The target is a Eucalyptus bifunctional inhibitor/plant lipid transfer protein/seed storage helical domain-containing protein.

Target sequence: MTRKGPSPLVTSLLVTALILSSQLAPRVEAVCDASRLLPCLPAFGSPYVQPTAECCGRLKEQQPCLCDFMKDPRYRKYVDSPRAKEILQTCQIPYPRC

Starting nanobody sequence: QVQLVETGGGLVQPGGSLKLSCAASGSTLRPLLTGWYRQAPGKQRELVATMYGDRSKYSEDSVKGRFTISRDNAKNTVYLQMNSLKPEDTAVYYCNAWYDDGGLHNYWGQGTQVTVSS

Co-folded model of the target and the binder:
């Protein structure tokens, strides 16, 4: 949190930054969370299972993070795949350019 | 590394019940998601029910109210309770699970046959 007795400019910047980070959705440190995509796993695991509305909503929520997931060895083979393109297309989400 | 083994299939009359089990071995981790799929002769494999972690559940419309997925963490086993069975439920039933065990991995069992006939 801010320190006691800083100059008005420092106090204003720190308070503004805290307010903006709490108002920004998603926050940088809370934006990328692959566990939010758990509702999508059935669709990733089978071409016969269409993504649900919950899955599509979670993909839209995590859309800014998809390139990070594509670079992560834990998730890359699912997110950087032809099936991922199909799922994103069904959810009307542009496939990311990384 | 994870092995899934389905049991509990068999022949049952319409209106009857079966309880399928899927025992996991080869890991002490809990799965992120488990599910049951089925494949009838001449048809594609379809999702029946899923369980996210220990509480969240999903079932396909065709089995809602009749099939219930559940989990016994002490036995590392997921179940499918199948009630009010109909001939159209006849299929091979497969267990599927997702683990984060050094990477995100998906595992399938070998299946158990369920036959519903008079």
């Amino acid at each position: 949190m801010t320190r006691k007795g800083p100059s008005p400019l420092v106090t204003s910047l720190l308070v503004t930054a805290l307010i903006l980070s709490s108002q920004l959705a998603p926050r940088v440190e809370a934006v990328c969370d692959a566990s939010r995509l758990l509702p999508c796993l059935p669709a990733f695991g089978s071409p016969y299972v269409q993504p649900t509305a919950e899955c599509c909503g979670r993909l839209k929520e995590q859309q800014p993070c998809l390139c990070d997931f594509m670079k992560d060895p834990r998730y890359r083979k699912y997110v950087d795949s032809p099936r991922a393109k199909e799922i994103l297309q069904t959810c009307q989400i542009p496939y990311p350019r990384c | 590394q994870v092995q899934l083994v389905e049991t509990g299939g068999g022949l049952v009359q319409p209106g009857g019940s079966l309880k399928l089990s899927c025992a996991a071995s080869g890991s002490t981790l809990r799965p992120l998601l488990t599910g049951w799929y089925r494949q009838a002769p001449g048809k594609q494999r379809e999702l029946v029910a899923t369980m996210y972690g220990d509480r969240s559940k999903y079932s396909e419309d065709s089995v809602k109210g009749r099939f219930t997925i559940s989990r016994d963490n002490a036995k590392n086993t997921v179940y499918l309770q199948m009630n009010s069975l109909k001939p159209e439920d006849t299929a091979v039933y497969y267990c599927n699970a997702w683990y984060d065990d050094g990477g995100l991995h998906n595992y399938w069992g070998q299946g158990t046959q369920v036959t519903v006939s008079s």

Every structure and outcome here is a computational prediction, judged at the binding interface rather than measured.

## Variant 1: G103H

Problem: Is predicted binding worse or better with G103H, in the binder's CDR3 loop?

Solution: Neither; it is about unchanged. Glycine only grazes target R74, whereas histidine rests against target P73 and hydrogen-bonds to its backbone. Meanwhile, binder L104 loses its backbone hydrogen bond to target Y78, so gain and loss may cancel. The starting design remains the baseline.

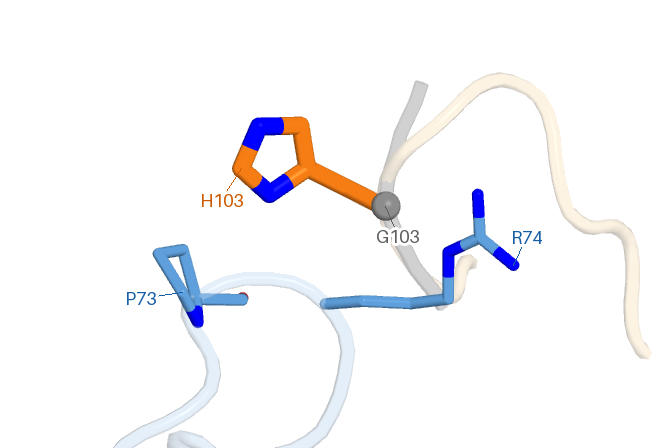
G103H beside target P73 and R74, with the old side chain in gray, the new one in orange and target residues in blue. Only one of the repeated predictions is pictured each time, with dashes for its possible hydrogen bonds; the description keeps to bonds found in a majority of the models.

## Variant 2: L104N

Problem: Does L104N, in CDR3, do anything to modelled binding at all?

Solution: Yes, it weakens it greatly. Leucine lies against target Y75 and Y78, with a backbone hydrogen bond to the latter. With asparagine, no reliable pose emerges, probably because a small polar amide cannot replace leucine's hydrophobic contact with those rings. We keep L104.

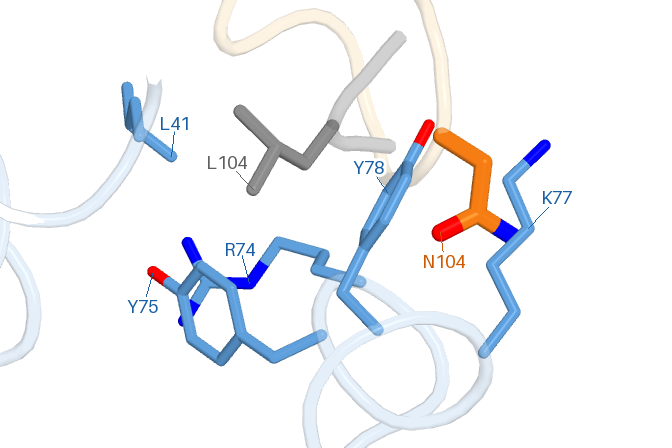
L104N laid onto the earlier design's pose, with target L41, R74, Y75, K77 and Y78.

## Variant 3: D100L

Problem: If we swap in D100L, in CDR3, is the binder expected to hold the target any differently?

Solution: Yes, it is predicted to hold on better. Aspartate hardly reaches target R74, despite their opposite charges. Leucine settles against it, plausibly using the hydrocarbon stretch of the arginine side chain. Although binder L104 loses its backbone hydrogen bond to target Y78, this variant becomes the baseline.

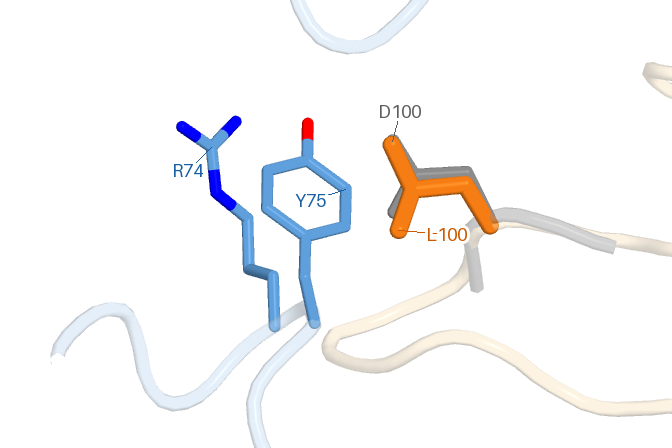
D100L with target R74 and Y75.

## Variant 4: Y52T

Problem: What's the computed binding outcome of Y52T, in CDR2?

Solution: An improvement. Tyrosine touches target L38 and P39 and hydrogen-bonds to target E54, while threonine has no lasting target contact. Elsewhere, binder Y37 gains contact with target V49. Perhaps removing the bulky ring lets the binder seat more comfortably. Y52T joins D100L in the baseline.

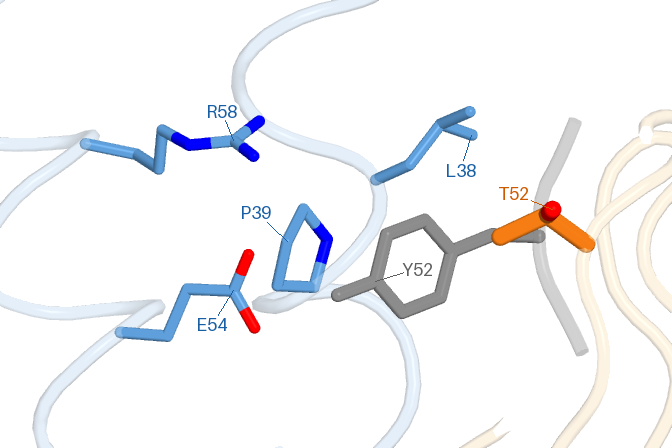
Y52T with target L38, P39, E54 and R58.

## Variant 5: L100I

Problem: Is predicted binding impaired by L100I, in CDR3?

Solution: Yes, it is impaired. Isoleucine keeps leucine's contact with target R74 and also reaches target Y75. It branches closer to the backbone, which may suit this loop less well: touching more of the target need not mean fitting better. L100 stays.

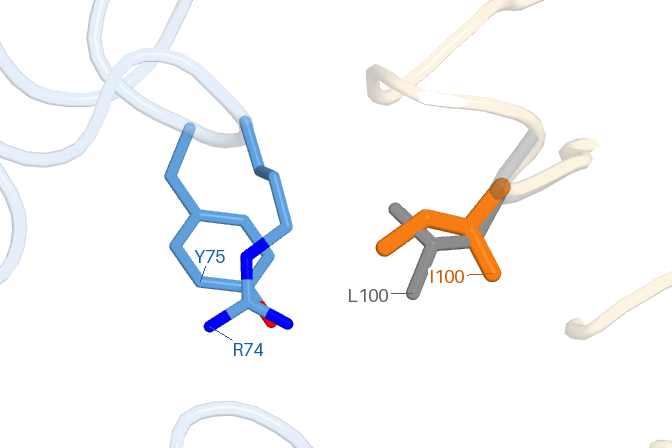
L100I with target R74 and Y75.

## Variant 6: L33K

Problem: Is modelled binding worse or better with L33K, in CDR1?

Solution: Far worse. Leucine sits against L41 and P42, a nonpolar patch on a target helix. With lysine, the binder cannot be placed with confidence, and the cost of burying a charge there is a likely reason. The baseline keeps L33.

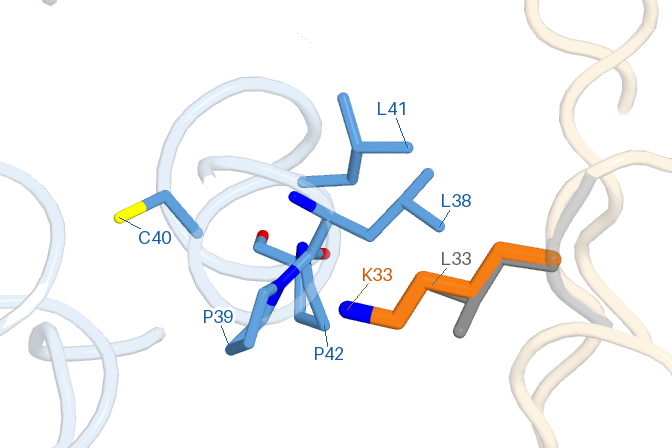
L33K laid onto the earlier design's pose, with target L38, P39, C40, L41 and P42.

## Variant 7: D54R

Problem: Does D54R, in the binder's CDR2, do anything to predicted binding?

Solution: Yes, it weakens it. The replacement reverses a charge and lengthens the side chain, but neither residue touches the target consistently, so the contacts do not explain the loss. D54 stays.

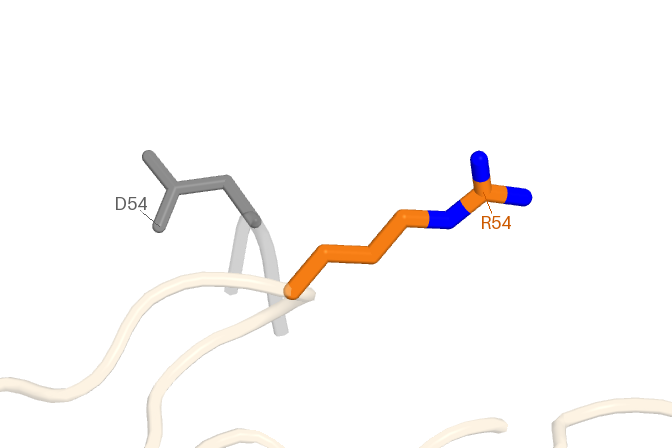
D54R with the old binder laid onto the new pose and no target residue close enough to draw.

## Variant 8: L100F

Problem: If we put L100F into CDR3, does the modelled binder hold the target any differently?

Solution: Yes, it loses much of its predicted hold. Like isoleucine, phenylalanine meets target Y75 as well as R74, the residue leucine contacts. Its rigid ring may be too bulky to sit there without disturbing the loop. We retain leucine.

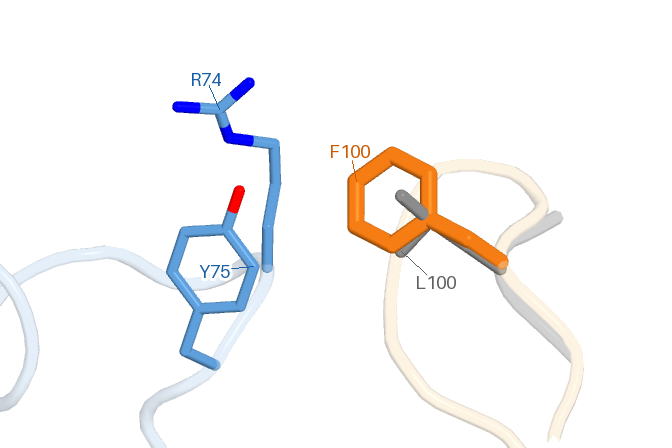
L100F with target R74 and Y75.

## Variant 9: L100R

Problem: What's the predicted binding outcome of L100R, at the same CDR3 position?

Solution: A large reduction. Leucine's contact with target R74 gives way to a complex too uncertain to interpret. Arginine would bring a positive charge near another, so repulsion is a reasonable suspicion. The baseline is unchanged.

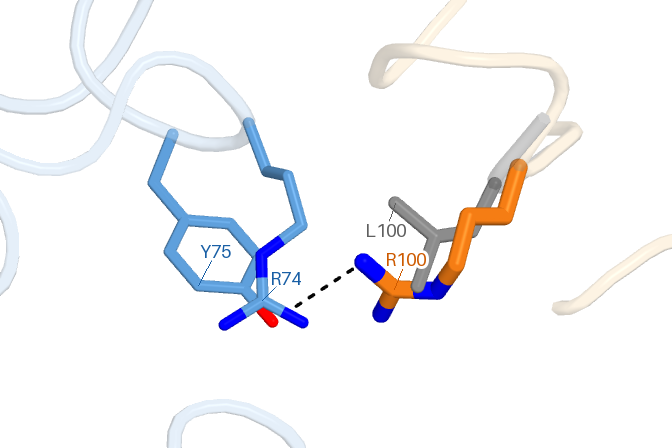
L100R with target R74 and Y75.

## Variant 10: G102Y

Problem: Is computed binding impaired by G102Y, in CDR3?

Solution: No, it is roughly preserved. Glycine and tyrosine alike only brush target R74. The position seems to have room for a ring but little for it to engage, and we do not carry the replacement forward.

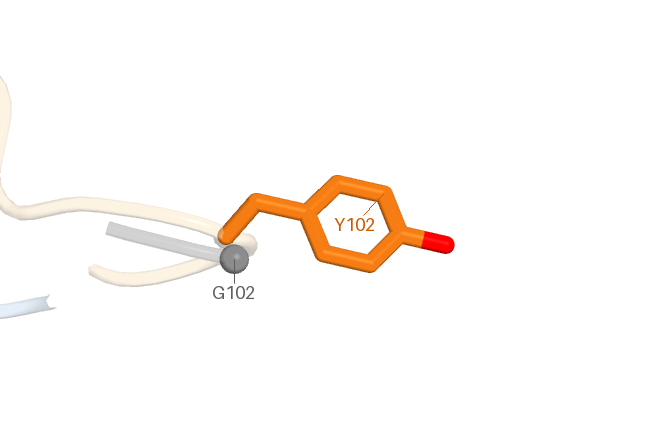
G102Y, with no target residue near enough to draw.

## Variant 11: L33P

Problem: Is binding expected to be worse or better with L33P, in CDR1?

Solution: Much worse. Where leucine covers target L41 and P42, proline yields no trustworthy pose. It is largely nonpolar, but has less reach and restricts the backbone, either of which could spoil the fit. L33 remains.

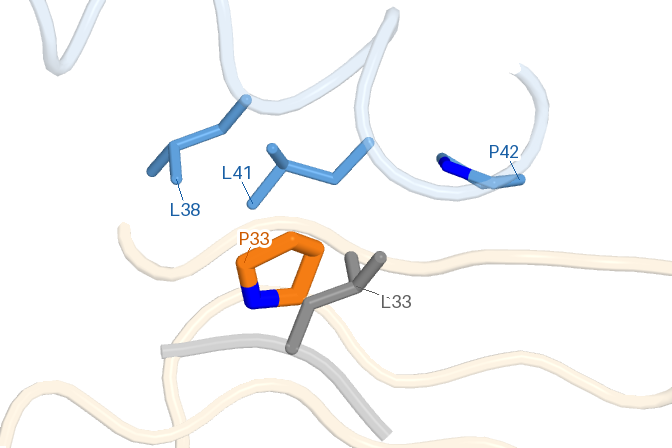
L33P with target L38, L41 and P42.

## Variant 12: L104Q

Problem: Does L104Q, in CDR3, change predicted binding at all?

Solution: Yes, it weakens it sharply. In the current baseline, leucine contacts target Y75 and Y78, and its backbone hydrogen-bonds to that of target R74. Glutamine leaves the binder's placement uncertain, as the shorter asparagine does, suggesting that extra length cannot make up for a polar tip. We keep leucine.

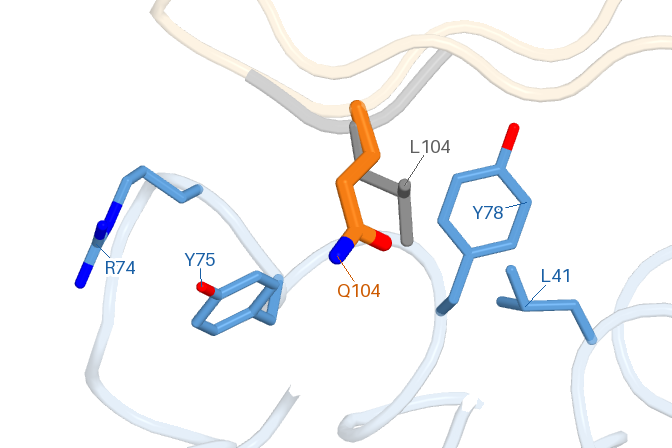
L104Q laid onto the earlier design's pose, with target L41, R74, Y75 and Y78.

## Variant 13: L32H

Problem: If we swap in L32H, in CDR1, does the binder's predicted hold change?

Solution: Yes, it falls a long way. Leucine leans on L38 in a target helix, and with histidine no dependable pose appears. A flat, more polar ring is probably a poor partner for that aliphatic side chain. L32 stays.

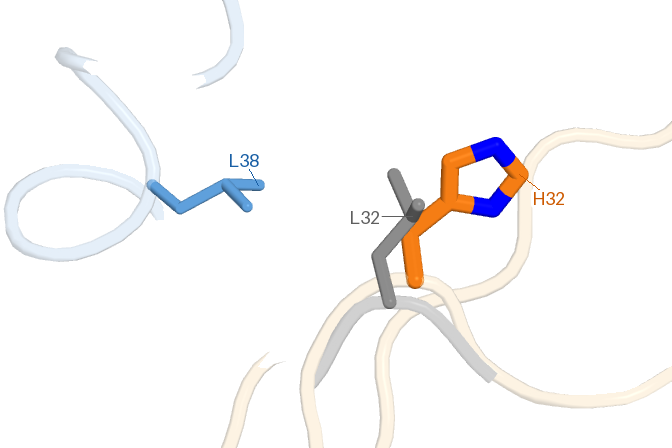
L32H with target L38.

## Variant 14: L33S

Problem: What's the modelled binding outcome of L33S, in CDR1?

Solution: A large reduction. Serine keeps leucine's contact with target L41 but loses target P42, as does the binder's framework residue L47. Binder T52 gains contact with target L38, apparently without compensating. Taken with lysine and proline, serine suggests that this site needs both leucine's reach and its nonpolar character. The baseline stands.

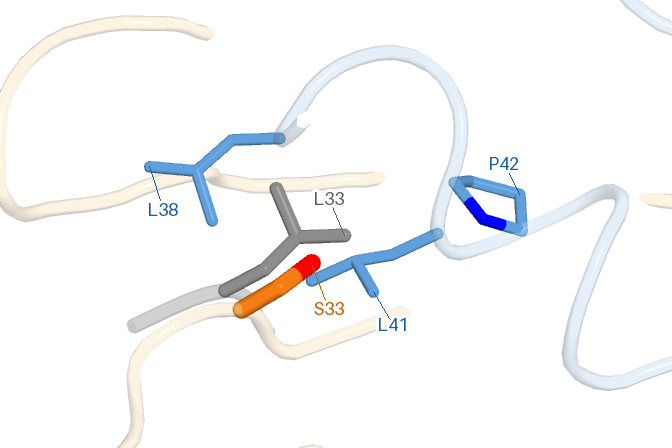
L33S with target L38, L41 and P42.

## Variant 15: L100W

Problem: Is predicted binding impaired by L100W, in CDR3?

Solution: Yes, severely. Tryptophan touches target R74, as leucine does, and adds target Y75. Isoleucine and phenylalanine make that same addition and also fare worse, so it may signal crowding or a shifted loop. L100 is retained.

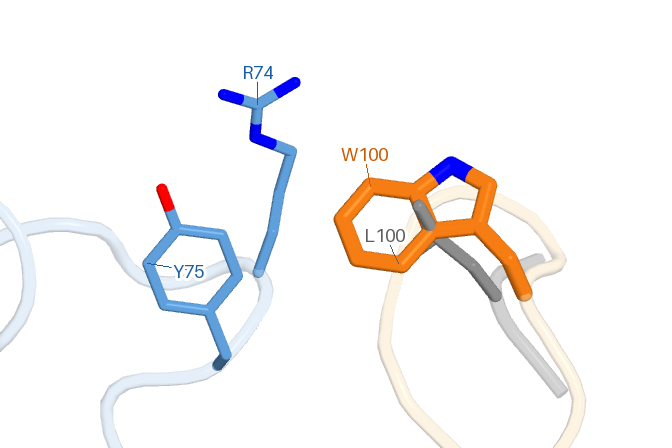
L100W with target R74 and Y75.

## Variant 16: N106L

Problem: Is computed binding worse or better with N106L, in CDR3?

Solution: Better. Asparagine only skims target G45 and Y78, whereas leucine nestles against G45. Glycine has no side chain, so it probably leaves a shallow spot on the helix that a nonpolar group can cover. N106L enters the baseline alongside Y52T+D100L.

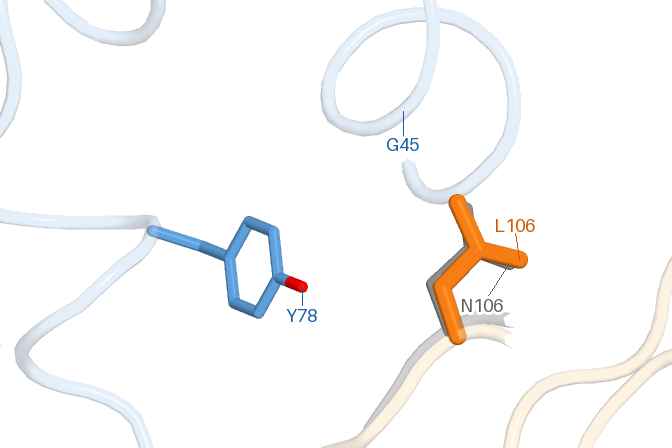
N106L with target G45 and Y78.

## Variant 17: Y58I

Problem: Does Y58I, in CDR2, do anything to modelled binding?

Solution: Yes, it strengthens it. Tyrosine contacts T52 in a target loop, while isoleucine makes no persistent target contact. The contacts alone do not explain the gain, though it echoes the removal of the other CDR2 tyrosine in Y52T. We add Y58I to the baseline.

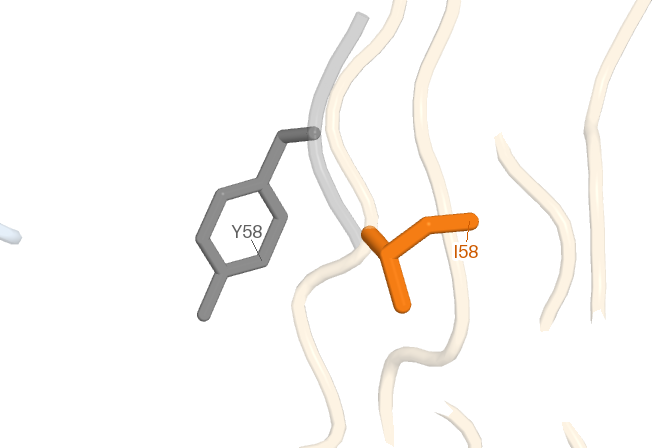
Y58I with the old binder laid onto the new pose and no target residue close enough to draw.

## Variant 18: L104Y

Problem: If we put L104Y into CDR3, is the binder expected to hold the target any differently?

Solution: Yes, its predicted hold is far weaker. In this baseline, leucine rests on target Y78 and shares a backbone-to-backbone hydrogen bond with target R74. Tyrosine keeps both and adds target L41 and Y75, so lost contacts are not the explanation. Together with the amide replacements, it suggests a need for leucine's shape as well as its hydrophobicity. L104 stays.

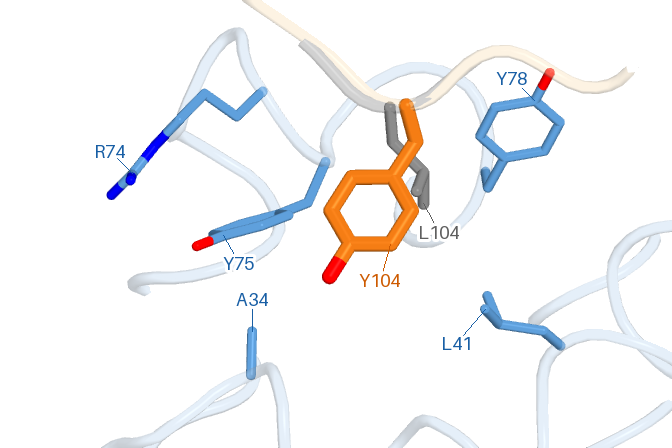
L104Y with target A34, L41, R74, Y75 and Y78.

## What this target wants

The best design is Y52T+Y58I+D100L+N106L. It is predicted to bind far better than the starting nanobody, and its interface is modelled with confidence.

Final sequence: QVQLVETGGGLVQPGGSLKLSCAASGSTLRPLLTGWYRQAPGKQRELVATMTGDRSKISEDSVKGRFTISRDNAKNTVYLQMNSLKPEDTAVYYCNAWYLDGGLHLYWGQGTQVTVSS

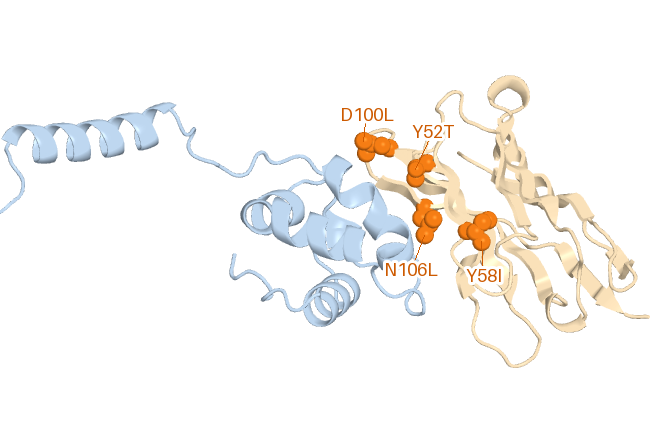
The whole final complex, with the target in pale blue, the binder in pale orange and side chains that differ from the start as orange spheres.

The predictions favor a largely hydrophobic binding face, rich in leucine. In CDR1, L32 meets target L38, and L33 covers target L41 and P42. In CDR3, L104 lies against target Y78 while hydrogen-bonding to target R74 through their backbones, and L106 covers target G45. Binder W98 spans target L41, F44, G45 and Y78. From the framework, Q44 contacts target Y48, and L47 contacts target P42 and V49. No variant replaces W98, Q44 or L47, so their tolerance for change is unknown.

At binder position 100, the predictions prefer leucine to every alternative tried, although it is not among the final design's main contacts. In CDR2, they favor threonine at 52 and isoleucine at 58 over tyrosine, even at the cost of direct contacts, and aspartate over arginine at 54. The rings tried at 102 and 103 bring no clear benefit.

The predictions argue against polar or charged replacements for the leucines at 32, 33 and 104, proline at 33, isoleucine or arginine at 100, and aromatic rings at 100 or 104. At these positions they favor a medium-sized nonpolar side chain of suitable shape, even when another touches more of the target.